Reshaping a nanobody against a lipocalin-like protein

The surface this nanobody covers is a patch of loops and adjoining strands, rich in tyrosines and acidic side chains. It belongs to a lipocalin-like domain-containing protein from Prolixibacteraceae. All structures and binding changes here are computed by a model, and none is measured.

Target: MKKLLVFIFMIALLPMTGNSAELTSEKQLVGEWNFNVPSAPYGYEKGTLTIAEKEKKLTGEVKFADGYKIQLKDVSFADGVFKCGLYVDYEYVNLKAKIQDQKMTGTVTSSEGSMELSATRVKAKE

Starting nanobody: DVQLQESGGGLVQAGGSLRLSCAASGSIDSFGVVGWWRQAPGKEREFVARIAGGVNTYLADSVKGRFTISIDSAENTLALQMNRLKPEDTAVYYCFAYRGRNYWGQGTQVTVSS

Predicted complex (target, then binder):
Amino acid sequence: MKKLLVFIFMIALLPMTGNSAELTSEKQLVGEWNFNVPSAPYGYEKGTLTIAEKEKKLTGEVKFADGYKIQLKDVSFADGVFKCGLYVDYEYVNLKAKIQDQKMTGTVTSSEGSMELSATRVKAKE
Amino acid sequence: DVQLQESGGGLVQAGGSLRLSCAASGSIDSFGVVGWWRQAPGKEREFVARIAGGVNTYLADSVKGRFTISIDSAENTLALQMNRLKPEDTAVYYCFAYRGRNYWGQGTQVTVSS
């Protein structure tokens, strides 16, 4: 009797607490973004950030203006905060940004300090 | 204030070689990134080669196998060895360094005749 009630209560709580918020949040991140980091070295200031979901995992890629491409590491999005890392010329760089509407604002942190990042979503159909 | 001075540009026939040099007023080993960019008339400045973290070299695909980038710490210079030059390599070549901000040389003209 007591074990059965606890089991039913646990089942009812789990499905209702997790699903809809994460799906909505990931749709805010997924897509293409035009980024700008004004303090970055020349050639690294601007480009596109592409975020995708594959097999329920977030993945991403940075493409700089000259066509240089880097795959993102440790991509996460929780509570409106996007985080990832990437190796730029063998230096691991950390990105942390908030998303509001079609805009992203945050920081990129390297061994030389923190730099401001901004991005705007590339026009997405659908 | 960091100053960068290029030398070694000039006119060369296709298939020839040139060696560009860049002298820095500060220690070249103090920069997180050093390298070379070029700009042809009517085009945007384009990446040629860089050294990051003093040891990691990167070359543009268009110059890979033909160009070599190096640092001479004793002479405090950055060099670009350019072999098998093509008319498409004709541009002003800029020395570049980064330490919290970008530093550029004034550029040296390289002209490759057919």

Numbering runs sequentially along each chain, not by an antibody scheme. Mutations are always in the nanobody, and each variant is built on and compared with the current lead, initially the starting design.

1. What do G32H, Y58I and Y98W do together? G32 in CDR1 grazes target E112, and Y58 in CDR2 rests on target D89. Y98 in CDR3 hydrogen-bonds to the target's S39 backbone and touches A40, P41 and E112. Prediction: The modelled interaction gets much stronger, making this the current lead. H32 hydrogen-bonds to target E91, and W98 keeps the backbone bond while reaching target M115. I58 stays against D89, whose backbone gains a hydrogen bond from binder N56. Broader ring contact and new bonds probably help, though the credit cannot be divided.

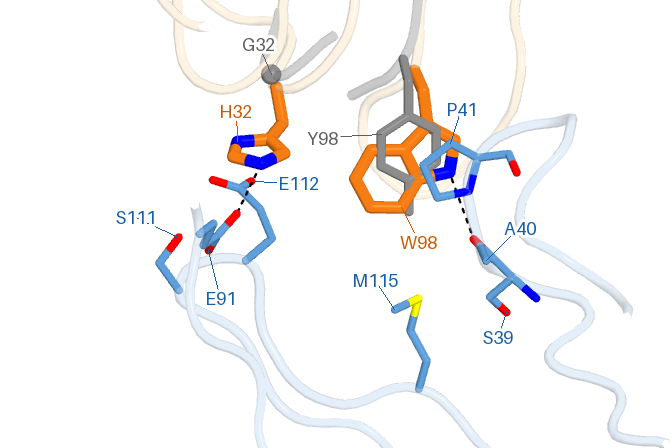
Y98W and G32H near target S39, P41, E91 and M115, with old side chains gray, new ones orange and target residues blue. Each close-up shows one of several predicted models, with close polar atoms joined by dashes; the description keeps to bonds found in a majority of the models.

2. How does N56M fare in CDR2? N56 bonds to the target's D89 backbone and leans on Y90. Prediction: The modelled interaction weakens. Methionine keeps the Y90 contact but cannot replace the amide's hydrogen bond, the likely cost.

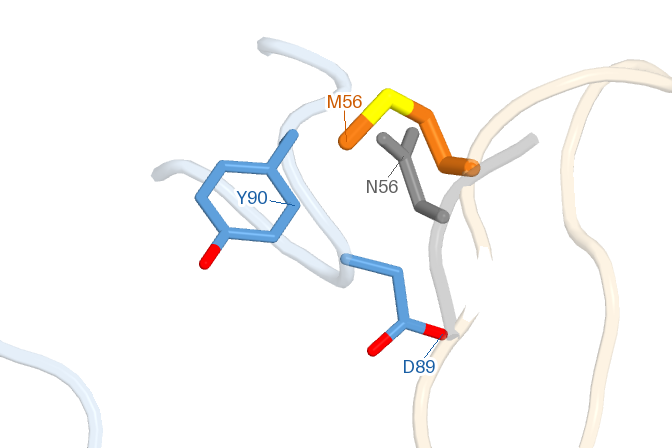
N56M beside target D89 and Y90.

3. What follows from H32F, R50K and I58R? H32 bonds to target E91 and I58 touches D89. R50 in CDR2 hydrogen-bonds to target Y44 and forms a salt bridge with D89. Prediction: The result is a weaker modelled interaction. K50 keeps both links and R58 adds salt bridges to target D66 and D89, but F32 cannot hydrogen-bond to E91. That loss, or crowded positive charges, may outweigh the gains.

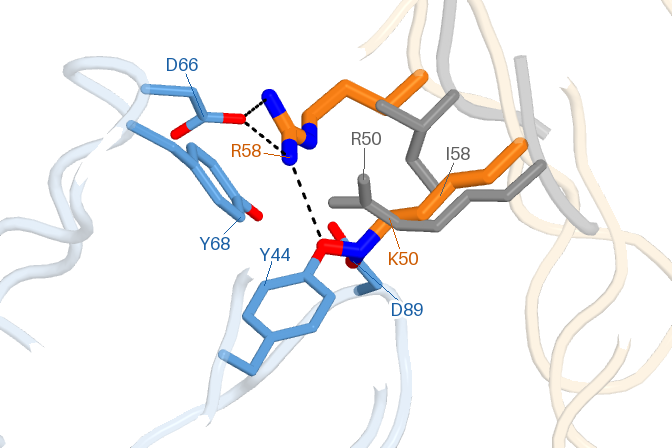
R50K and I58R with target Y44, D66, Y68 and D89.

4. What does V33I do in CDR1? V33 only brushes target P41. Prediction: The modelled interaction gets weaker. Isoleucine sits against P41, but binder N56 loses its bond to the target's D89 backbone, perhaps through a small shift in pose.

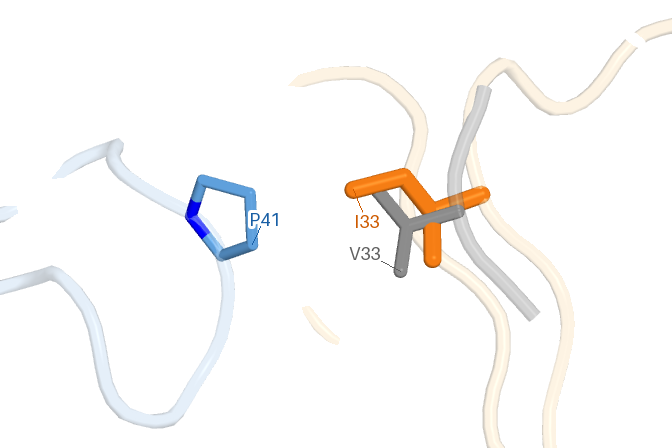
V33I next to target P41.

5. What about G100F in CDR3? G100 makes only glancing contact with target S39. Prediction: The modelled interaction strengthens, and this variant becomes the current lead. The ring lies across target E112, G113 and M115, and binder R99 gains a salt bridge to E112. With no side chain at G113, the target plausibly offers a shelf for a flat ring.

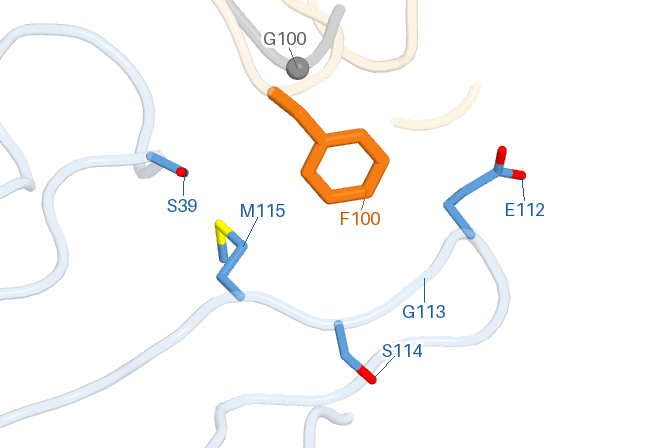
G100F with target S39 and E112 through M115.

6. How do N56L and F100L compare? N56 bonds to the target's D89 backbone, and F100 covers E112, G113 and M115. Prediction: This pair weakens the modelled interaction. L56 touches D89 and Y90 without the hydrogen bond, and L100 misses G113. Either loss could be responsible.

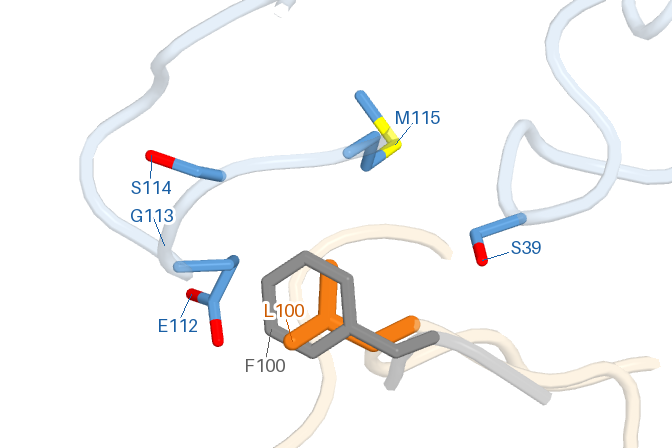
F100L with target S39 and E112 through M115.

7. What happens with G53A and F100V? G53 in CDR2 skims target E91, while F100 occupies the shelf. Prediction: The modelled interaction becomes much weaker. A53 finds no lasting partner, V100 merely grazes target S39, and binder R99 loses its salt bridge. Valine seems too short for the shelf, although G53A may contribute.

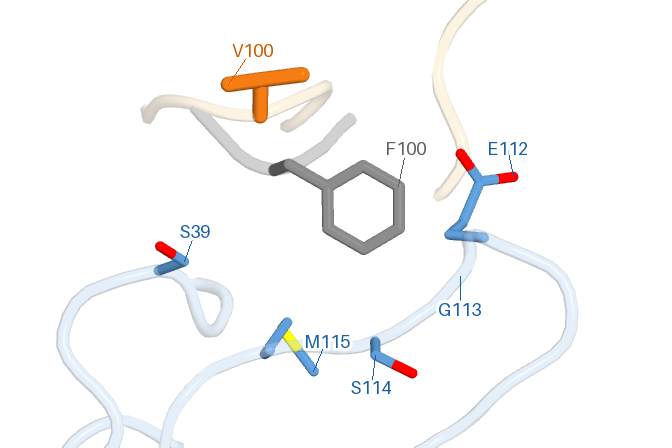
F100V with target S39 and E112 through M115.

8. What comes of R50K with A52V, both in CDR2? R50 links target Y44 and D89, and A52 touches D89. Prediction: A stronger modelled interaction makes this the current lead. K50 keeps the hydrogen bond and salt bridge, while V52 lies against target E91. Binder H32 settles against E91, I58 reaches target Y90, and N102 bonds to target E45, though N56 loses its backbone bond. A better overall fit seems likely, but neither mutation is tested alone.

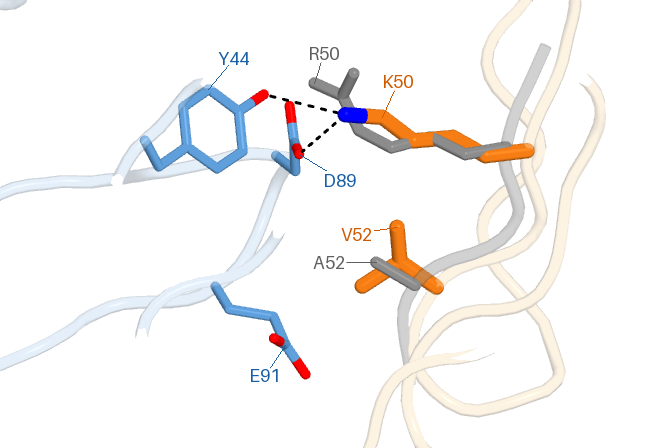
R50K and A52V with target Y44, D89 and E91.

9. What is the effect of W98F? W98 bonds to the target's S39 backbone and touches S39, A40, P41 and M115. Prediction: The modelled interaction is far weaker. F98 retains only A40 and P41, and binder F100 loses its shelf contacts too. Tryptophan apparently both supplies a hydrogen-bond donor and supports the neighbouring ring.

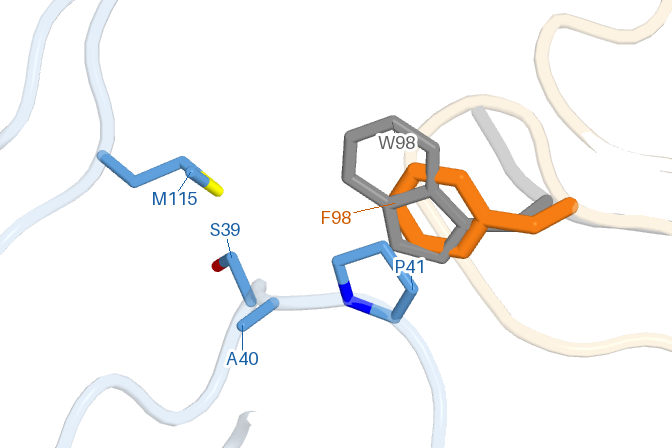
W98F with target S39, A40, P41 and M115.

10. How do K50E, T57I and F100P play out? K50 pairs with target D89, T57 in CDR2 brushes Y90, and F100 covers the shelf. Prediction: The modelled interaction gets much weaker. The model cannot place this variant reliably, so its contacts are unknown. Glutamate would be expected to repel D89, and proline could distort CDR3.

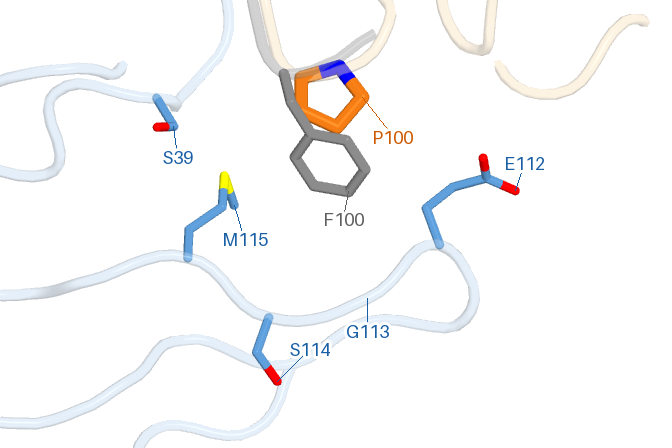
F100P near target S39 and E112 through M115, with the variant laid onto the earlier design's pose.

11. What do V33I, G54N and N56A change? V33 grazes target P41, G54 in CDR2 has no regular partner, and N56 touches target Y90. Prediction: The modelled interaction stays about the same, so the current lead stands. I33 meets P41, N54 finds no partner, and A56 hardly reaches Y90. N56 may be dispensable now that its backbone bond is gone.

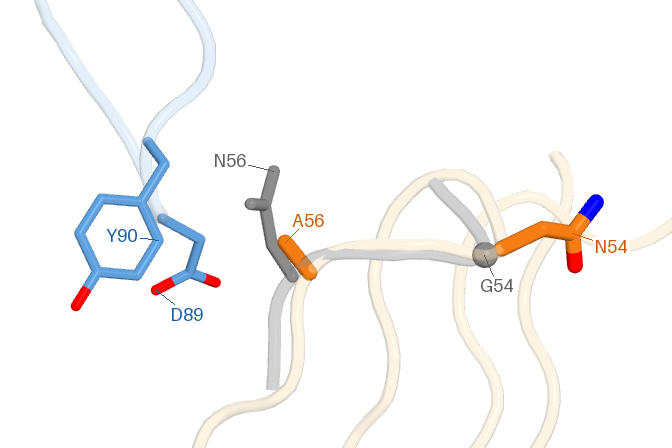
N56A and G54N, with target D89 and Y90.

12. What results from H32V, I58V and F100H? H32 bonds to target E91, I58 touches D89 and Y90, and F100 spans the shelf. Prediction: The modelled interaction weakens sharply. V32 loses E91, V58 loses D89, and H100 holds only E112. Binder V52 also leaves E91. These losses probably add up, with no single cause isolated.

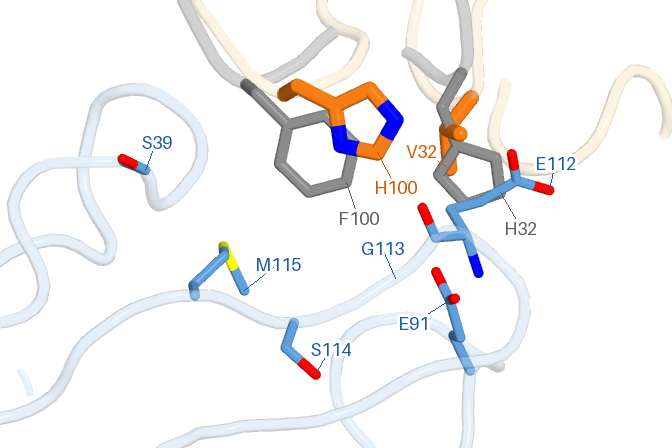
F100H and H32V with target S39, E91 and E112 through M115.

13. What does V52K do amid these acidic residues? V52 rests against target E91. Prediction: The modelled interaction ends up much weaker. K52 forms a salt bridge with E91 and bonds to the target's V88 backbone, yet binder H32 loses its close fit to E91 and N56 leaves target Y90. The long, charged side chain may displace its neighbours and be costly to bury.

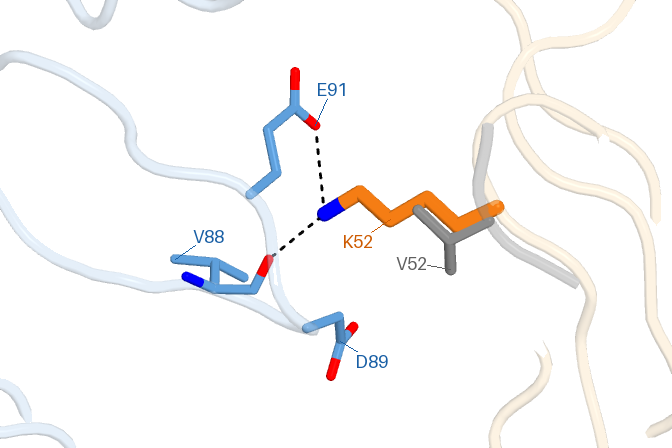
V52K with target V88, D89 and E91.

14. How does the pair V33I and N56A fare? V33 skims target P41, and N56 leans on Y90. Prediction: There is little change in the modelled interaction, and the current lead stays. I33 gains P41 and A56 lets go of Y90, suggesting that both contacts are minor or that they offset each other.

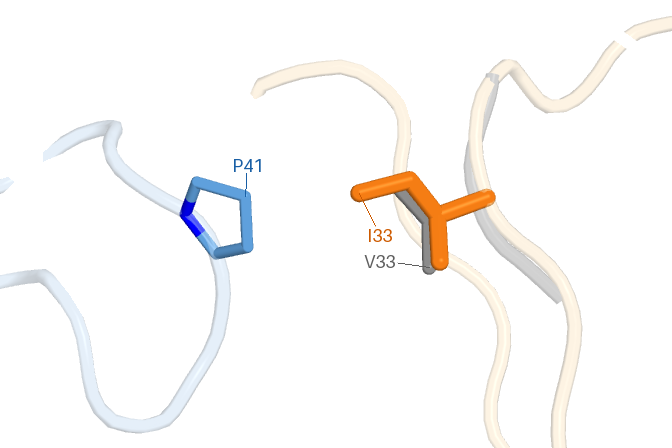
V33I beside target P41.

15. And V33I with G53K? V33 and G53 lightly touch target P41 and E91, respectively. Prediction: The modelled interaction holds roughly level, and neither mutation is kept. I33 meets P41 and binder V55 reaches target Y90 and E91, to no evident benefit. K53 finds no lasting partner, so its charge probably goes unused.

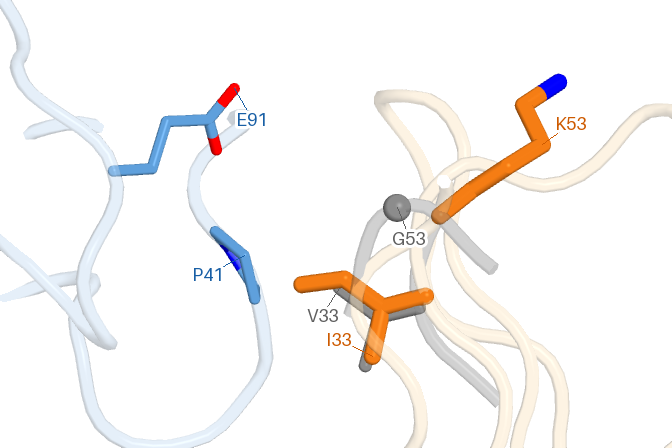
V33I and G53K, with target P41 and E91.

16. What happens when K50R accompanies W98F? K50 links target Y44 and D89, and W98 spans S39, A40, P41 and M115. Prediction: Much weaker is how the modelled interaction comes out. R50 preserves both links, but F98 loses S39 and M115, and binder F100 slips off E112 and G113. W98F is the likely cause, given its large effect alone.

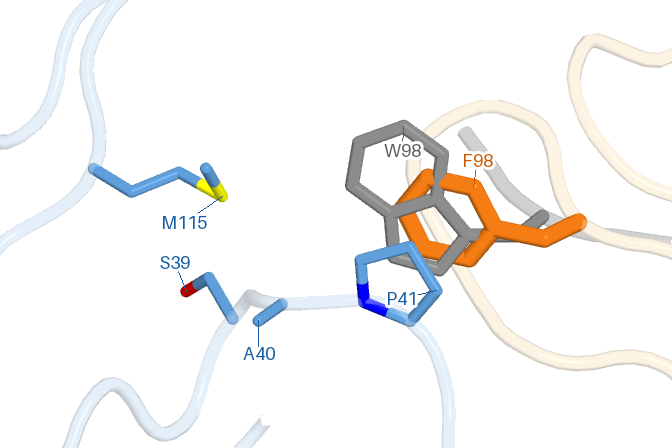
W98F with target S39, A40, P41 and M115.

17. What does V33I alone do in the current lead? V33 still just grazes target P41. Prediction: The modelled interaction is essentially unchanged, and valine stays. I33 again contacts P41. Its cost in variant 4 may have come from losing the N56 backbone bond, which this lead already lacks.

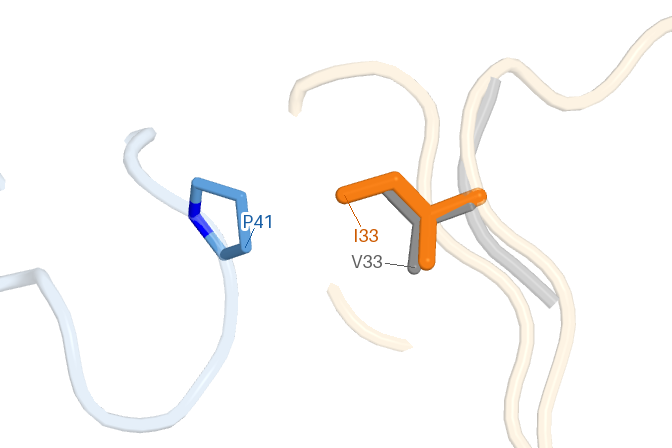
V33I next to target P41.

The best design is variant 8, carrying G32H, R50K, A52V, Y58I, Y98W and G100F. Its modelled interaction is much stronger than the starting design's, and its interface is predicted with confidence.

Final nanobody: DVQLQESGGGLVQAGGSLRLSCAASGSIDSFHVVGWWRQAPGKEREFVAKIVGGVNTILADSVKGRFTISIDSAENTLALQMNRLKPEDTAVYYCFAWRFRNYWGQGTQVTVSS

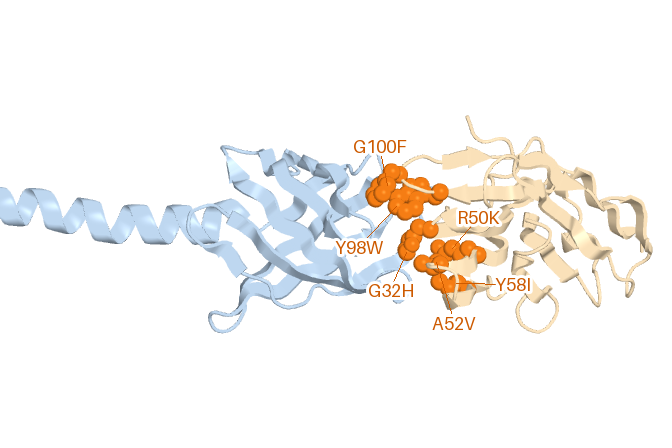
The whole final complex, with the target pale blue, the binder pale orange and side chains that differ from the start as orange spheres.

For this target, the predictions favor two large rings in CDR3: tryptophan at 98, bonding to the target's S39 backbone and covering A40, P41 and M115, and phenylalanine at 100, lying across E112, G113 and M115. Binder R99 pairs with target E112, while W37, F96, N102 and W104 surround target Y42, though none of these five is varied here.

Around target D89, Y90 and E91, the favored combination is a hydrogen-bonding histidine at 32, a positive side chain at 50 that also bonds to Y44, a compact valine at 52 and isoleucine at 58. Support for these comes mostly from combined mutations. Positions 33, 54 and 56 appear tolerant of the changes tried in the final design.

The predictions argue against phenylalanine at 98, smaller side chains at 100, lysine at 52 and, more tentatively, a negative charge at 50. They also caution that a new salt bridge need not help when it comes at the expense of neighbouring contacts.